Student: The target is a DUF433 domain-containing protein from Nostocales: MEPQLIQSSPEILSGTPVFYGTRVPVQTLIDYLKAGESASHTLRERLDDFLEDFPTVSRVQATAFLESLCCKNKYRS

The starting nanobody, numbered sequentially rather than by an antibody scheme, is: DVQLVESGGGSVQAGGSLRLSCAASGRTSDILAMAWFRQAPGKEREFVVAILSIGGSTSYADSVKGRFTISVDNAKDTVYLQMNSLKPEDTAVYYCAAVTIFSRSWEEGAYWGLGTQVTVSS

Predicted structure:
């Protein structure tokens, strides 16, 4: 995974990590996935809600971020 | 809470095939990824394969690439591991695991099944 996914800059939300090229915090996606309006929503449905609400973030960026959370070094015991 | 139940293990001759199942229940809507791990006697547990619940991205250990395939039955919250061209080295207890958005790692906060035995005879 070589493209920049996350950007931190003092000029953007006081250094809060955001999706590259946006002002949308990566934590906002995590909050959407955790909070879900209904317990019956799948993570895919919650992701779709996030992307609708924050259209400057692409599905590719969001998916790559989620892969980085679970698939990088975390598969190693 | 998430509960995982493996099935489909057994004994087979080298070159044979087996299909493992892992049924998830409980708060399955929180599952971020599911995986298979295996542990042979006297060895450490090792990663076999994982699948991301969103998008279906997969990652395989090099030792099983081309021989094992993970798949999902969307209707049943069940993942499958198709194991082809089995070798004696594949003999192990196979564990299903799931991480949620709240898990820190596969070793911390993840959910694990009790395992199913796979034995491959020469």
């Amino acid at each position: 995974m070589e493209p920049q996914l996350i950007q931190s800059s003092p000029e953007i939300l006081s250094g809060t990590p955001v999706f590259y090229g946006t002002r949308v915090p990566v934590q906002t996606l995590i909050d959407y996935l955790k909070a879900g309006e209904s317990a019956s929503h799948t993570l895919r449905e919650r992701l779709d809600d996030f992307l609708e609400d924050f259209p400057t973030v692409s599905r590719v960026q969001a998916t790559a971020f989620l892969e980085s959370l679970c698939c990088k070094n975390k598969y190693r015991s | 809470d998430v509960q995982l139940v493996e099935s489909g293990g057994g004994s087979v001759q080298a070159g044979g095939s087996l299909r493992l199942s892992c049924a998830a229940s409980g708060r399955t809507s929180d599952i971020l990824a599911m995986a298979w791990f295996r542990q042979a006697p006297g060895k450490e547990r090792e990663f076999v394969v994982a699948i991301l619940s969103i998008g279906g991205s997969t990652s395989y250990a090099d030792s099983v690439k081309g021989r094992f395939t993970i798949s999902v039955d969307n209707a049943k919250d069940t993942v499958y591991l198709q194991m082809n061209s089995l070798k004696p080295e594949d003999t192990a207890v196979y564990y299903c695991a799931a991480v949620t958005i709240f898990s820190r790692s596969w070793e911390e906060g993840a959910y694990w099944g009790l395992g199913t035995q796979v034995t491959v005879s020469s």

Tutor: Every structure and binding outcome we discuss is a computed prediction, not a measurement.

Student: The first round is S29T, in CDR1. The binder's Ser29 hydrogen-bonds to the backbone of target Ala39. Does the swap weaken predicted binding?

Tutor: No, predicted binding looks unaffected, so the starting design remains our reference, the best so far. Thr29 loses that bond and only grazes the target's His41, Leu43 and Arg46. The contacts don't explain why the loss costs so little.

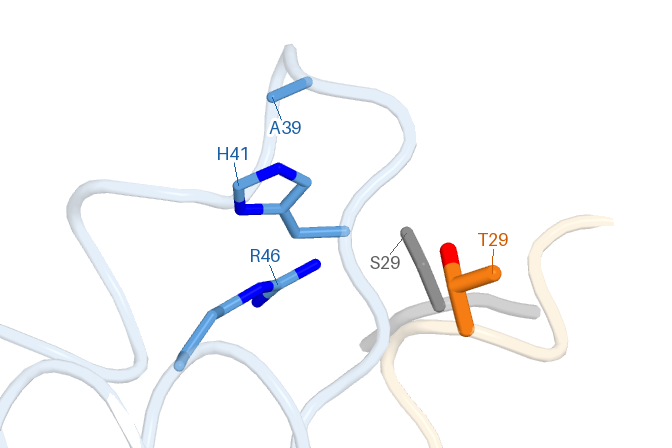
S29T near target Ala39, His41 and Arg46, with the old side chain gray, the new one orange and target residues blue. Each close-up shows one of several predicted models, with close polar atoms joined by dashes; the discussion ignores those that don't recur across predictions.

Student: Next is I54Y, in CDR2, where Ile54 rests against target Leu43 and Leu47. Is this variant worse than the reference?

Tutor: Yes, it is predicted to be worse, and it can't be placed reliably on the target. Perhaps the larger ring is hard to accommodate in these surroundings.

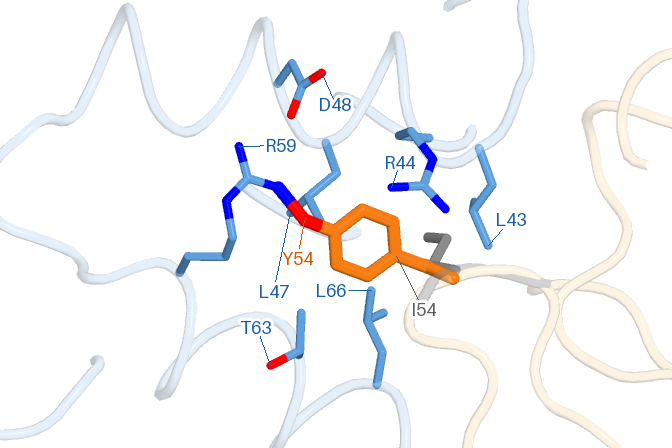
I54Y with target Leu43, Arg44, Leu47 and Leu66.

Student: Arg104, in CDR3, has no lasting contact with the target. How is R104P expected to change binding?

Tutor: It boosts predicted binding, and this becomes the reference. Pro104 sits against target Leu69. A compact, nonpolar ring plausibly suits that leucine better than a long charged chain, and proline may also stiffen the loop.

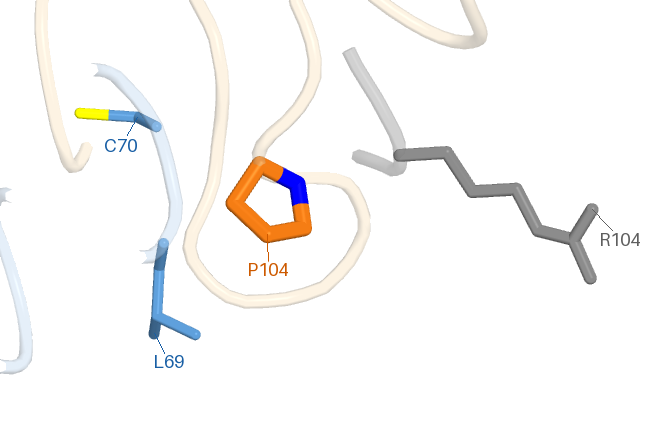
R104P near target Leu69 and Cys70, with the old binder laid onto the new pose.

Student: Now S59Q, I101W, F102Q and P104T together. Ser59 brushes target Lys74, Ile101 meets Leu33 and Lys34, Phe102 lies along Lys34, and Pro104 touches Leu69. Would these be expected to raise or lower binding?

Tutor: Lower it, the prediction says, and no dependable binding arrangement emerges. The CDR3 swaps all disturb nonpolar contacts, by adding bulk or polarity, but the blame can't be divided.

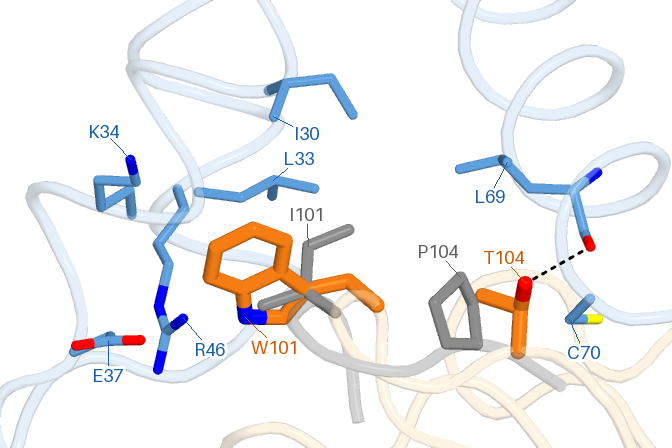
I101W and P104T with target Leu33, Lys34, Leu69 and Cys70.

Student: Leu32, in CDR1, nestles against target Leu43 and Cys70. Is L32R predicted to bind better or worse?

Tutor: Far worse than the reference, by prediction, with no trustworthy placement. Arginine probably pushes a charge into a greasy patch, where it would give up water and get little in return.

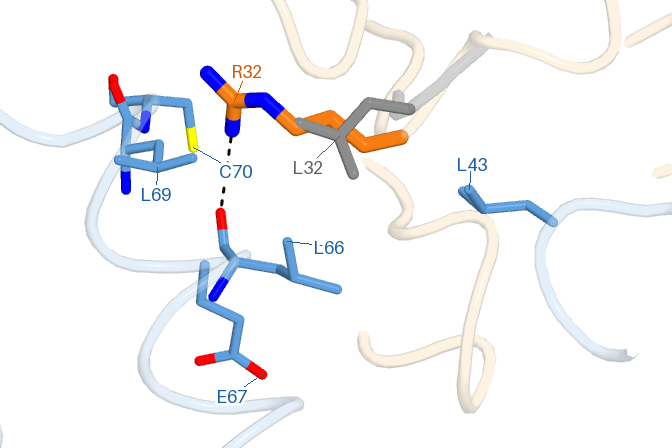
L32R among target Leu43, Leu66, Leu69 and Cys70.

Student: This round pairs S29T with S59L. Ser29 hydrogen-bonds to target Ala39 and, through its backbone, to Arg46, while Ser59 skims Lys74. Is the pair worth pursuing?

Tutor: Yes, it is predicted to bind better, and both swaps enter the reference. Thr29 keeps those bonds, fits against target Ala39, His41 and Thr42, and pairs its backbone with that of Leu43. Leu59 reaches target Tyr75, a natural partner for a hydrophobic chain. The binder's Leu32 also gains Leu66, and its Glu107 forms a salt bridge with Lys74. Since S29T alone was neutral earlier, Leu59 may be important, though it isn't tested alone.

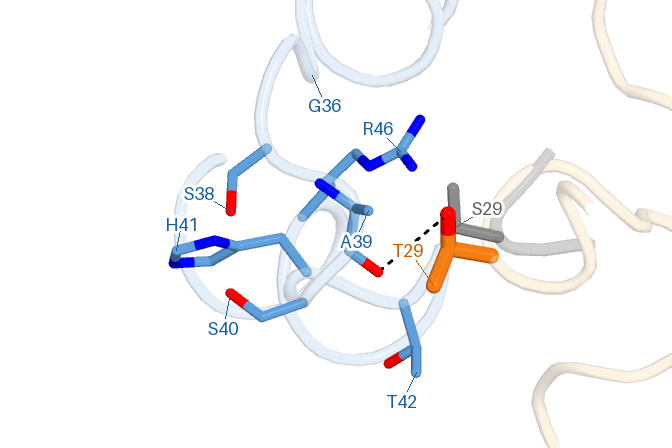
S29T beside target Ala39, His41, Thr42 and Arg46.

Student: Take S53R with P104L. In this reference, Ser53 just reaches target Leu43, and Pro104 lightly touches Leu69 and Cys70. Do the swaps weaken modelled binding?

Tutor: Yes, in the prediction they do. Arg53 finds no stable partner and Leu104 only grazes Leu69. The binder's Asp62 gains a hydrogen bond to target Ser77, but Thr29 loses its bond to Arg46. The larger side chains seem to add nothing, and may unsettle the loops.

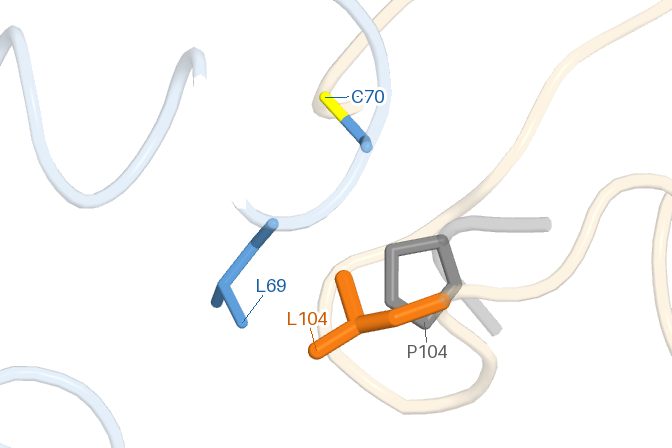
P104L near target Leu69 and Cys70.

Student: Next come T29S, S57R, L59S and W106Y. Thr29 grips the target's Ala39 to Leu43 stretch and Arg46, and Ser57 hydrogen-bonds to Glu67. Leu59 and Trp106 both lean on Tyr75, with Trp106 also bonding to the Cys70 backbone. Is this variant worse?

Tutor: Yes, it is modelled as worse. Arg57 makes a salt bridge with Glu67 and touches Thr63, but Ser29 and Tyr106 retain only faint contact, Ser59 lets go, and the binder's Glu107 loses Lys74. One attractive charge pair apparently can't repay so much lost packing.

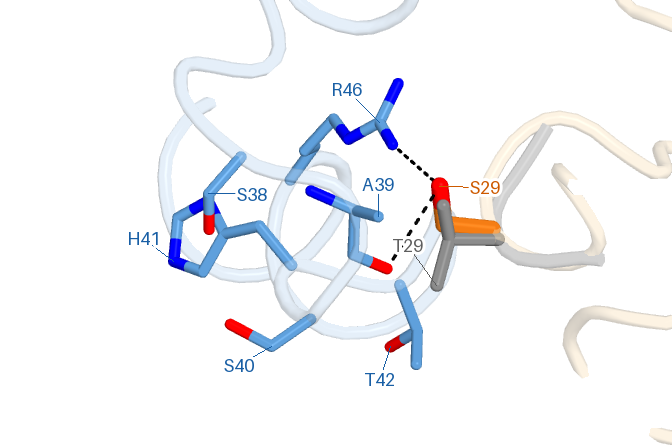
T29S beside target Ala39, His41, Thr42 and Arg46.

Student: What about D30E with L59S? Asp30 has a salt bridge to target Arg46, and Leu59 rests on Tyr75. How does computed binding change?

Tutor: The pair erodes predicted binding. Glu30 keeps the charge but loses the bridge, merely brushing Leu43, which suggests that length matters here. Ser59 again makes no lasting contact, and Thr29 loses its bond to Arg46. Either swap could be responsible.

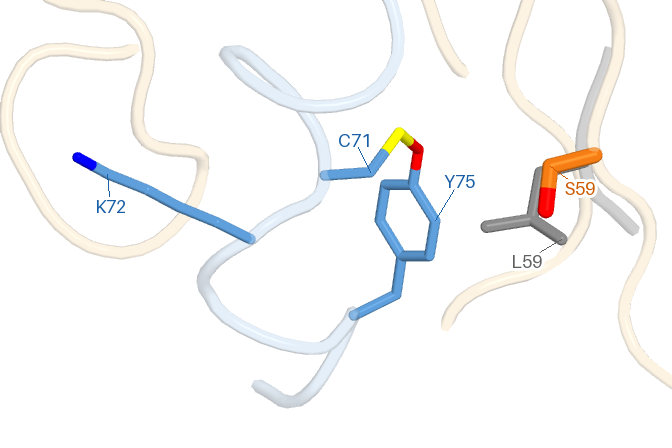
L59S with target Cys71, Lys72 and Tyr75.

Student: Now L52N and I101S. Leu52, in CDR2, lies against target Leu66 and Glu67, and Ile101 against Leu33, Lys34 and Leu43. Would the swaps raise or lower predicted binding?

Tutor: Lower it sharply, according to the prediction, which offers no credible arrangement. Both replace hydrophobic side chains with polar ones, probably leaving the target's leucines poorly covered.

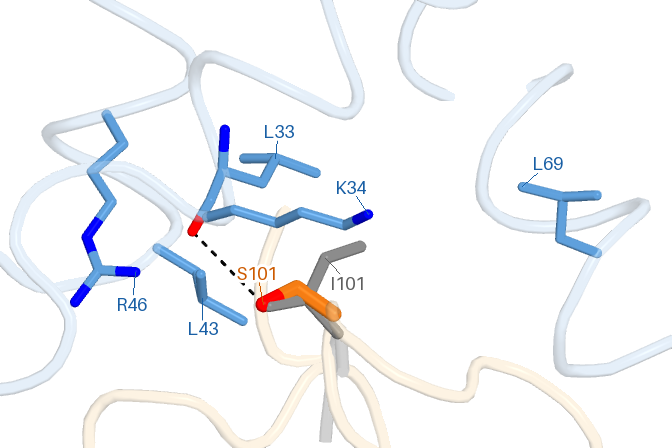
I101S with target Leu33, Lys34, Leu43 and Leu69.

Student: Ser57, in CDR2, touches and hydrogen-bonds to target Glu67. Is S57Y expected to bind better or worse?

Tutor: Better, the prediction says, so it becomes the reference. Tyr57 gives up the hydrogen bond but lies against Glu67, and the binder's Ala33 gains contact with Cys70. A broad ring covering the glutamate's carbon chain may be worth more than a small polar contact that competes with water.

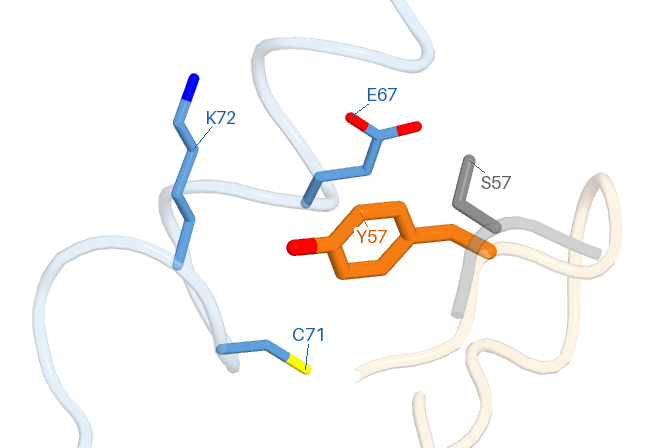
S57Y near target Glu67, Cys71 and Lys72.

Student: This round combines D30E, L32Y, L52F and Y57V. Asp30 pairs with target Arg46, Leu32 touches Leu43 and Cys70, Leu52 meets Leu66 and Glu67, and Tyr57 covers Glu67. Is it worth pursuing?

Tutor: No, it is expected to bind far worse, and its position is unresolved. Rings at 32 and 52 might crowd the target helix, but the changes at 30 and 57 could hurt too.

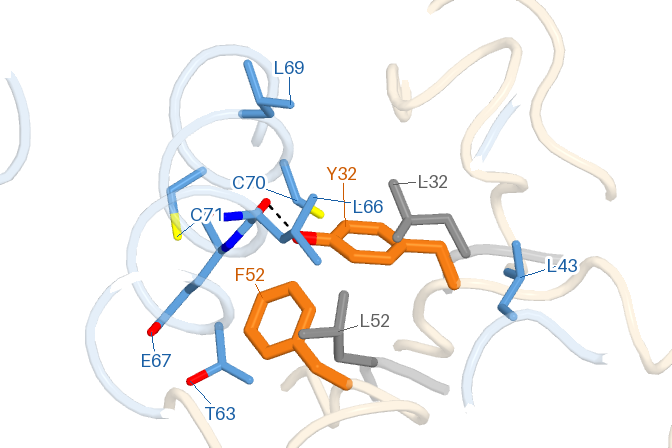
L32Y and L52F with target Leu43, Leu66, Glu67 and Cys70.

Student: I54Y returns on the current reference, where Ile54 contacts target Leu43, Arg44 and Leu47. Is it expected to weaken binding?

Tutor: Yes, predicted binding falls steeply. Tyr54 reaches Arg44, Leu47, Thr63 and Leu66, but the binder's Ala33 loses Cys70, Leu52 loses Leu66, and Pro104 loses Leu69. The ring seems to claim its place at the expense of the surrounding fit.

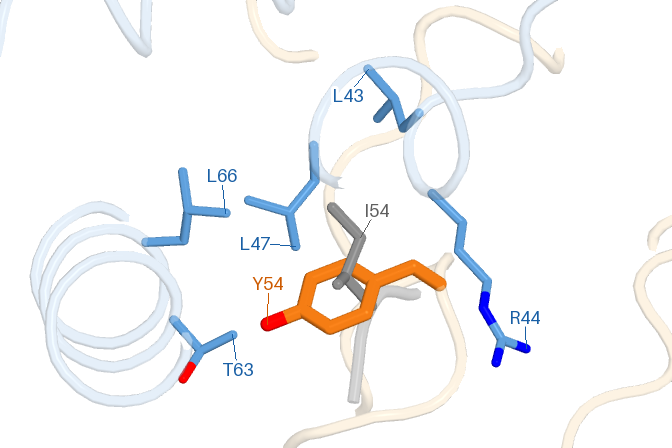
I54Y among target Leu43, Arg44, Leu47, Thr63 and Leu66.

Student: Next are L52F, L59F, F102L and P104S. Leu52 touches target Leu66 and Glu67, Leu59 now touches Cys71, Phe102 meets Lys34, and Pro104 meets Leu69. Is this variant worse?

Tutor: Yes, far worse in the prediction, with no reliable placement. The CDR2 side chains grow while the CDR3 contacts shrink, so both crowding and lost packing are plausible.

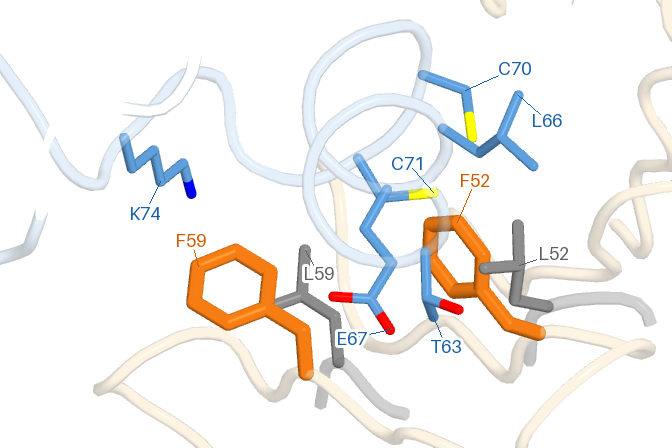
L52F and L59F with target Leu66, Glu67, Cys70 and Cys71.

Student: Now I54Y, G55W, S105D and W106F. Ile54 sits against target Leu43, Arg44 and Leu47, while Gly55 and Ser105 have no regular partners. Trp106 rests on Tyr75 and bonds to the Cys70 backbone. How does modelled binding change?

Tutor: The combination boosts predicted binding, and all of it enters the reference. Trp55 spreads across target Leu43, Arg44, Leu47, Thr63 and Leu66, while Tyr54 lies against Thr42, Leu43 and Arg44. Phe106 keeps Tyr75, and Asp105 just grazes Lys74. The binder's Glu107 gains a hydrogen bond to Tyr75, though Leu32 loses Cys70.

Student: How does that square with I54Y alone?

Tutor: Tryptophan now covers the patch that the lone Tyr54 reached into, perhaps from a better angle, and the tyrosine shifts aside. That is an inference, since G55W is never isolated.

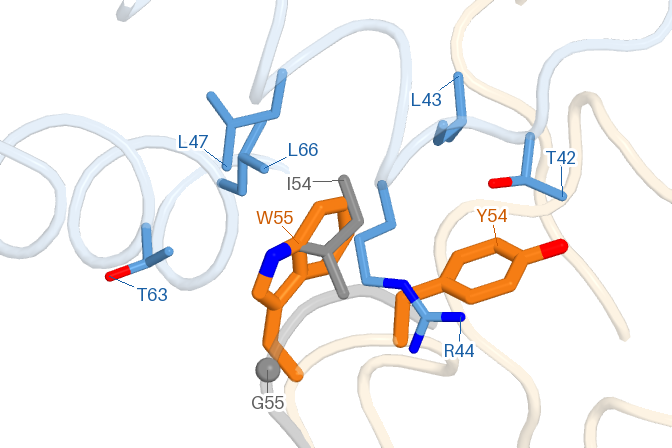
I54Y and G55W with target Thr42, Leu43, Arg44, Leu47, Thr63 and Leu66.

Student: Consider L32S, Y57F, D105V and F106L. Leu32 contacts target Leu43 and Leu66, Tyr57 contacts Glu67 and Lys72, Asp105 brushes Lys74, and Phe106 meets Tyr75. Are the swaps predicted to raise or lower binding?

Tutor: They are expected to lower it a great deal, and the modelled placement becomes uncertain. Losing Leu32 is a reasonable suspect, given L32R, but the other swaps also remove a hydroxyl, a charge and a ring.

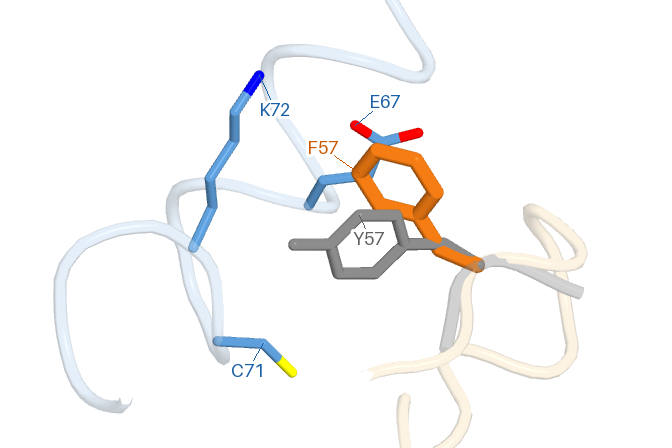
Y57F near target Glu67, Cys71 and Lys72, with the variant laid onto the earlier design's pose.

Student: Then L59M with F106Y. Leu59 touches target Cys71 and Tyr75, and Phe106 also touches Tyr75. Better or worse?

Tutor: Far worse, by prediction. Both new residues keep those partners, and Met59 adds Lys72. However, the binder's Glu107 loses its bond to Tyr75, and Leu32 trades Leu66 for Cys70. These modest shifts don't really explain so large a drop.

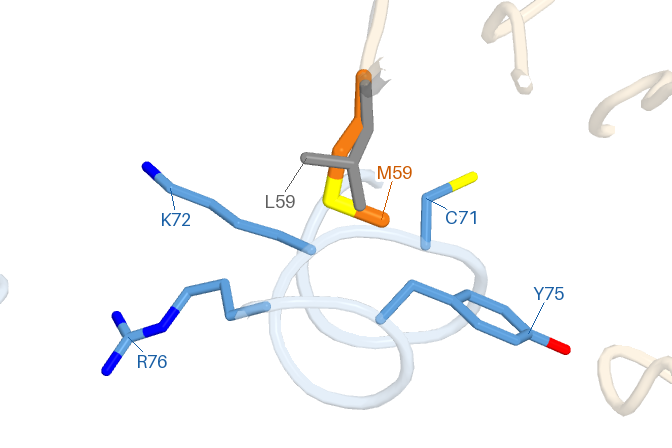
L59M with target Cys71, Lys72, Tyr75 and Arg76.

Student: What of V99W with F106W? Val99 only skims target Cys70, and Phe106 rests on Tyr75. Are they worth pursuing?

Tutor: No, the variant is predicted to bind far worse. Trp99 still only skims Cys70, and Trp106 contacts Lys74 instead of Tyr75. The binder's Glu107 loses its bond to Tyr75, and Thr29 loses His41. Earlier references carried Trp106, so the trouble may be Trp99 or the combined bulk.

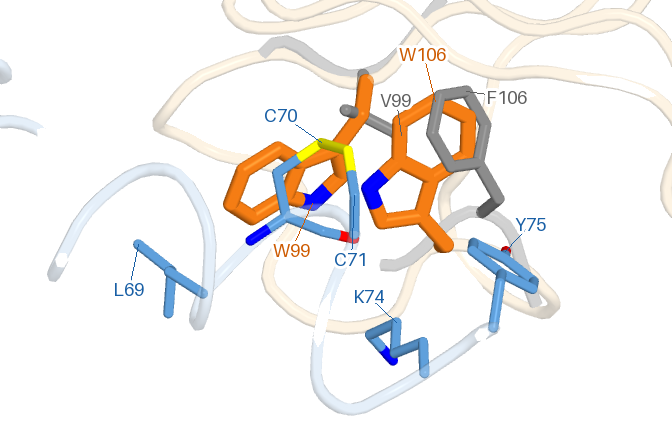
F106W and V99W with target Cys70, Lys74 and Tyr75.

Student: Which design comes out best overall?

Tutor: The one carrying S29T, I54Y, G55W, S57Y, S59L, R104P, S105D and W106F. It has a confidently modelled interface and is predicted to bind far better than the start: DVQLVESGGGSVQAGGSLRLSCAASGRTTDILAMAWFRQAPGKEREFVVAILSYWGYTLYADSVKGRFTISVDNAKDTVYLQMNSLKPEDTAVYYCAAVTIFSPDFEEGAYWGLGTQVTVSS

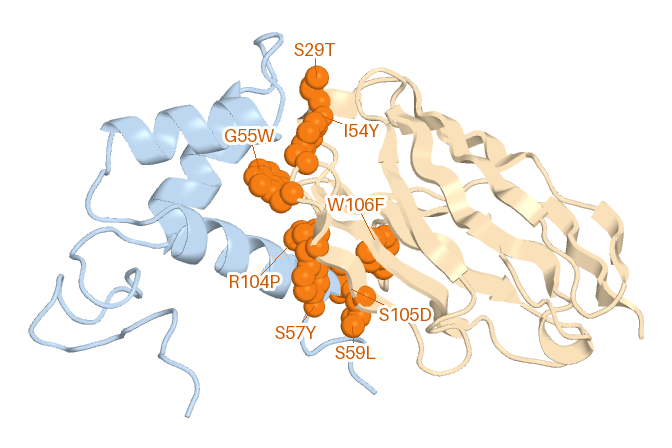
The whole final complex, with the target pale blue, the binder pale orange and side chains that differ from the start as orange spheres.

Student: So what does this target want from a binder?

Tutor: The predictions favor hydrophobic cover for its helices. Leucines at binder positions 32 and 52 meet target Leu66, Trp55 spans the patch from Leu43 to Leu66 with Tyr54 beside it, and Ile101 and Phe102 cover the Leu33 and Lys34 region. Tyrosine at 57 suits Glu67. Proline is favored over arginine at 104, although its Leu69 contact isn't prominent in the final model.

At one edge, the predictions favor Thr29 against the His41 to Leu43 stretch and Asp30 paired with Arg46. At the other, the binder's Phe37, Phe47, Leu59 and Phe106 gather around target Tyr75, with Glu107 hydrogen-bonding to it.

They argue against a charge at 32 and against Tyr54 on its own. Less certainly, because these swaps come in groups, they disfavor polar residues at 52, 59 and 101, rings at 32, 52 and 99, a longer acid at 30, and even mild substitutions around Tyr75 in the final design.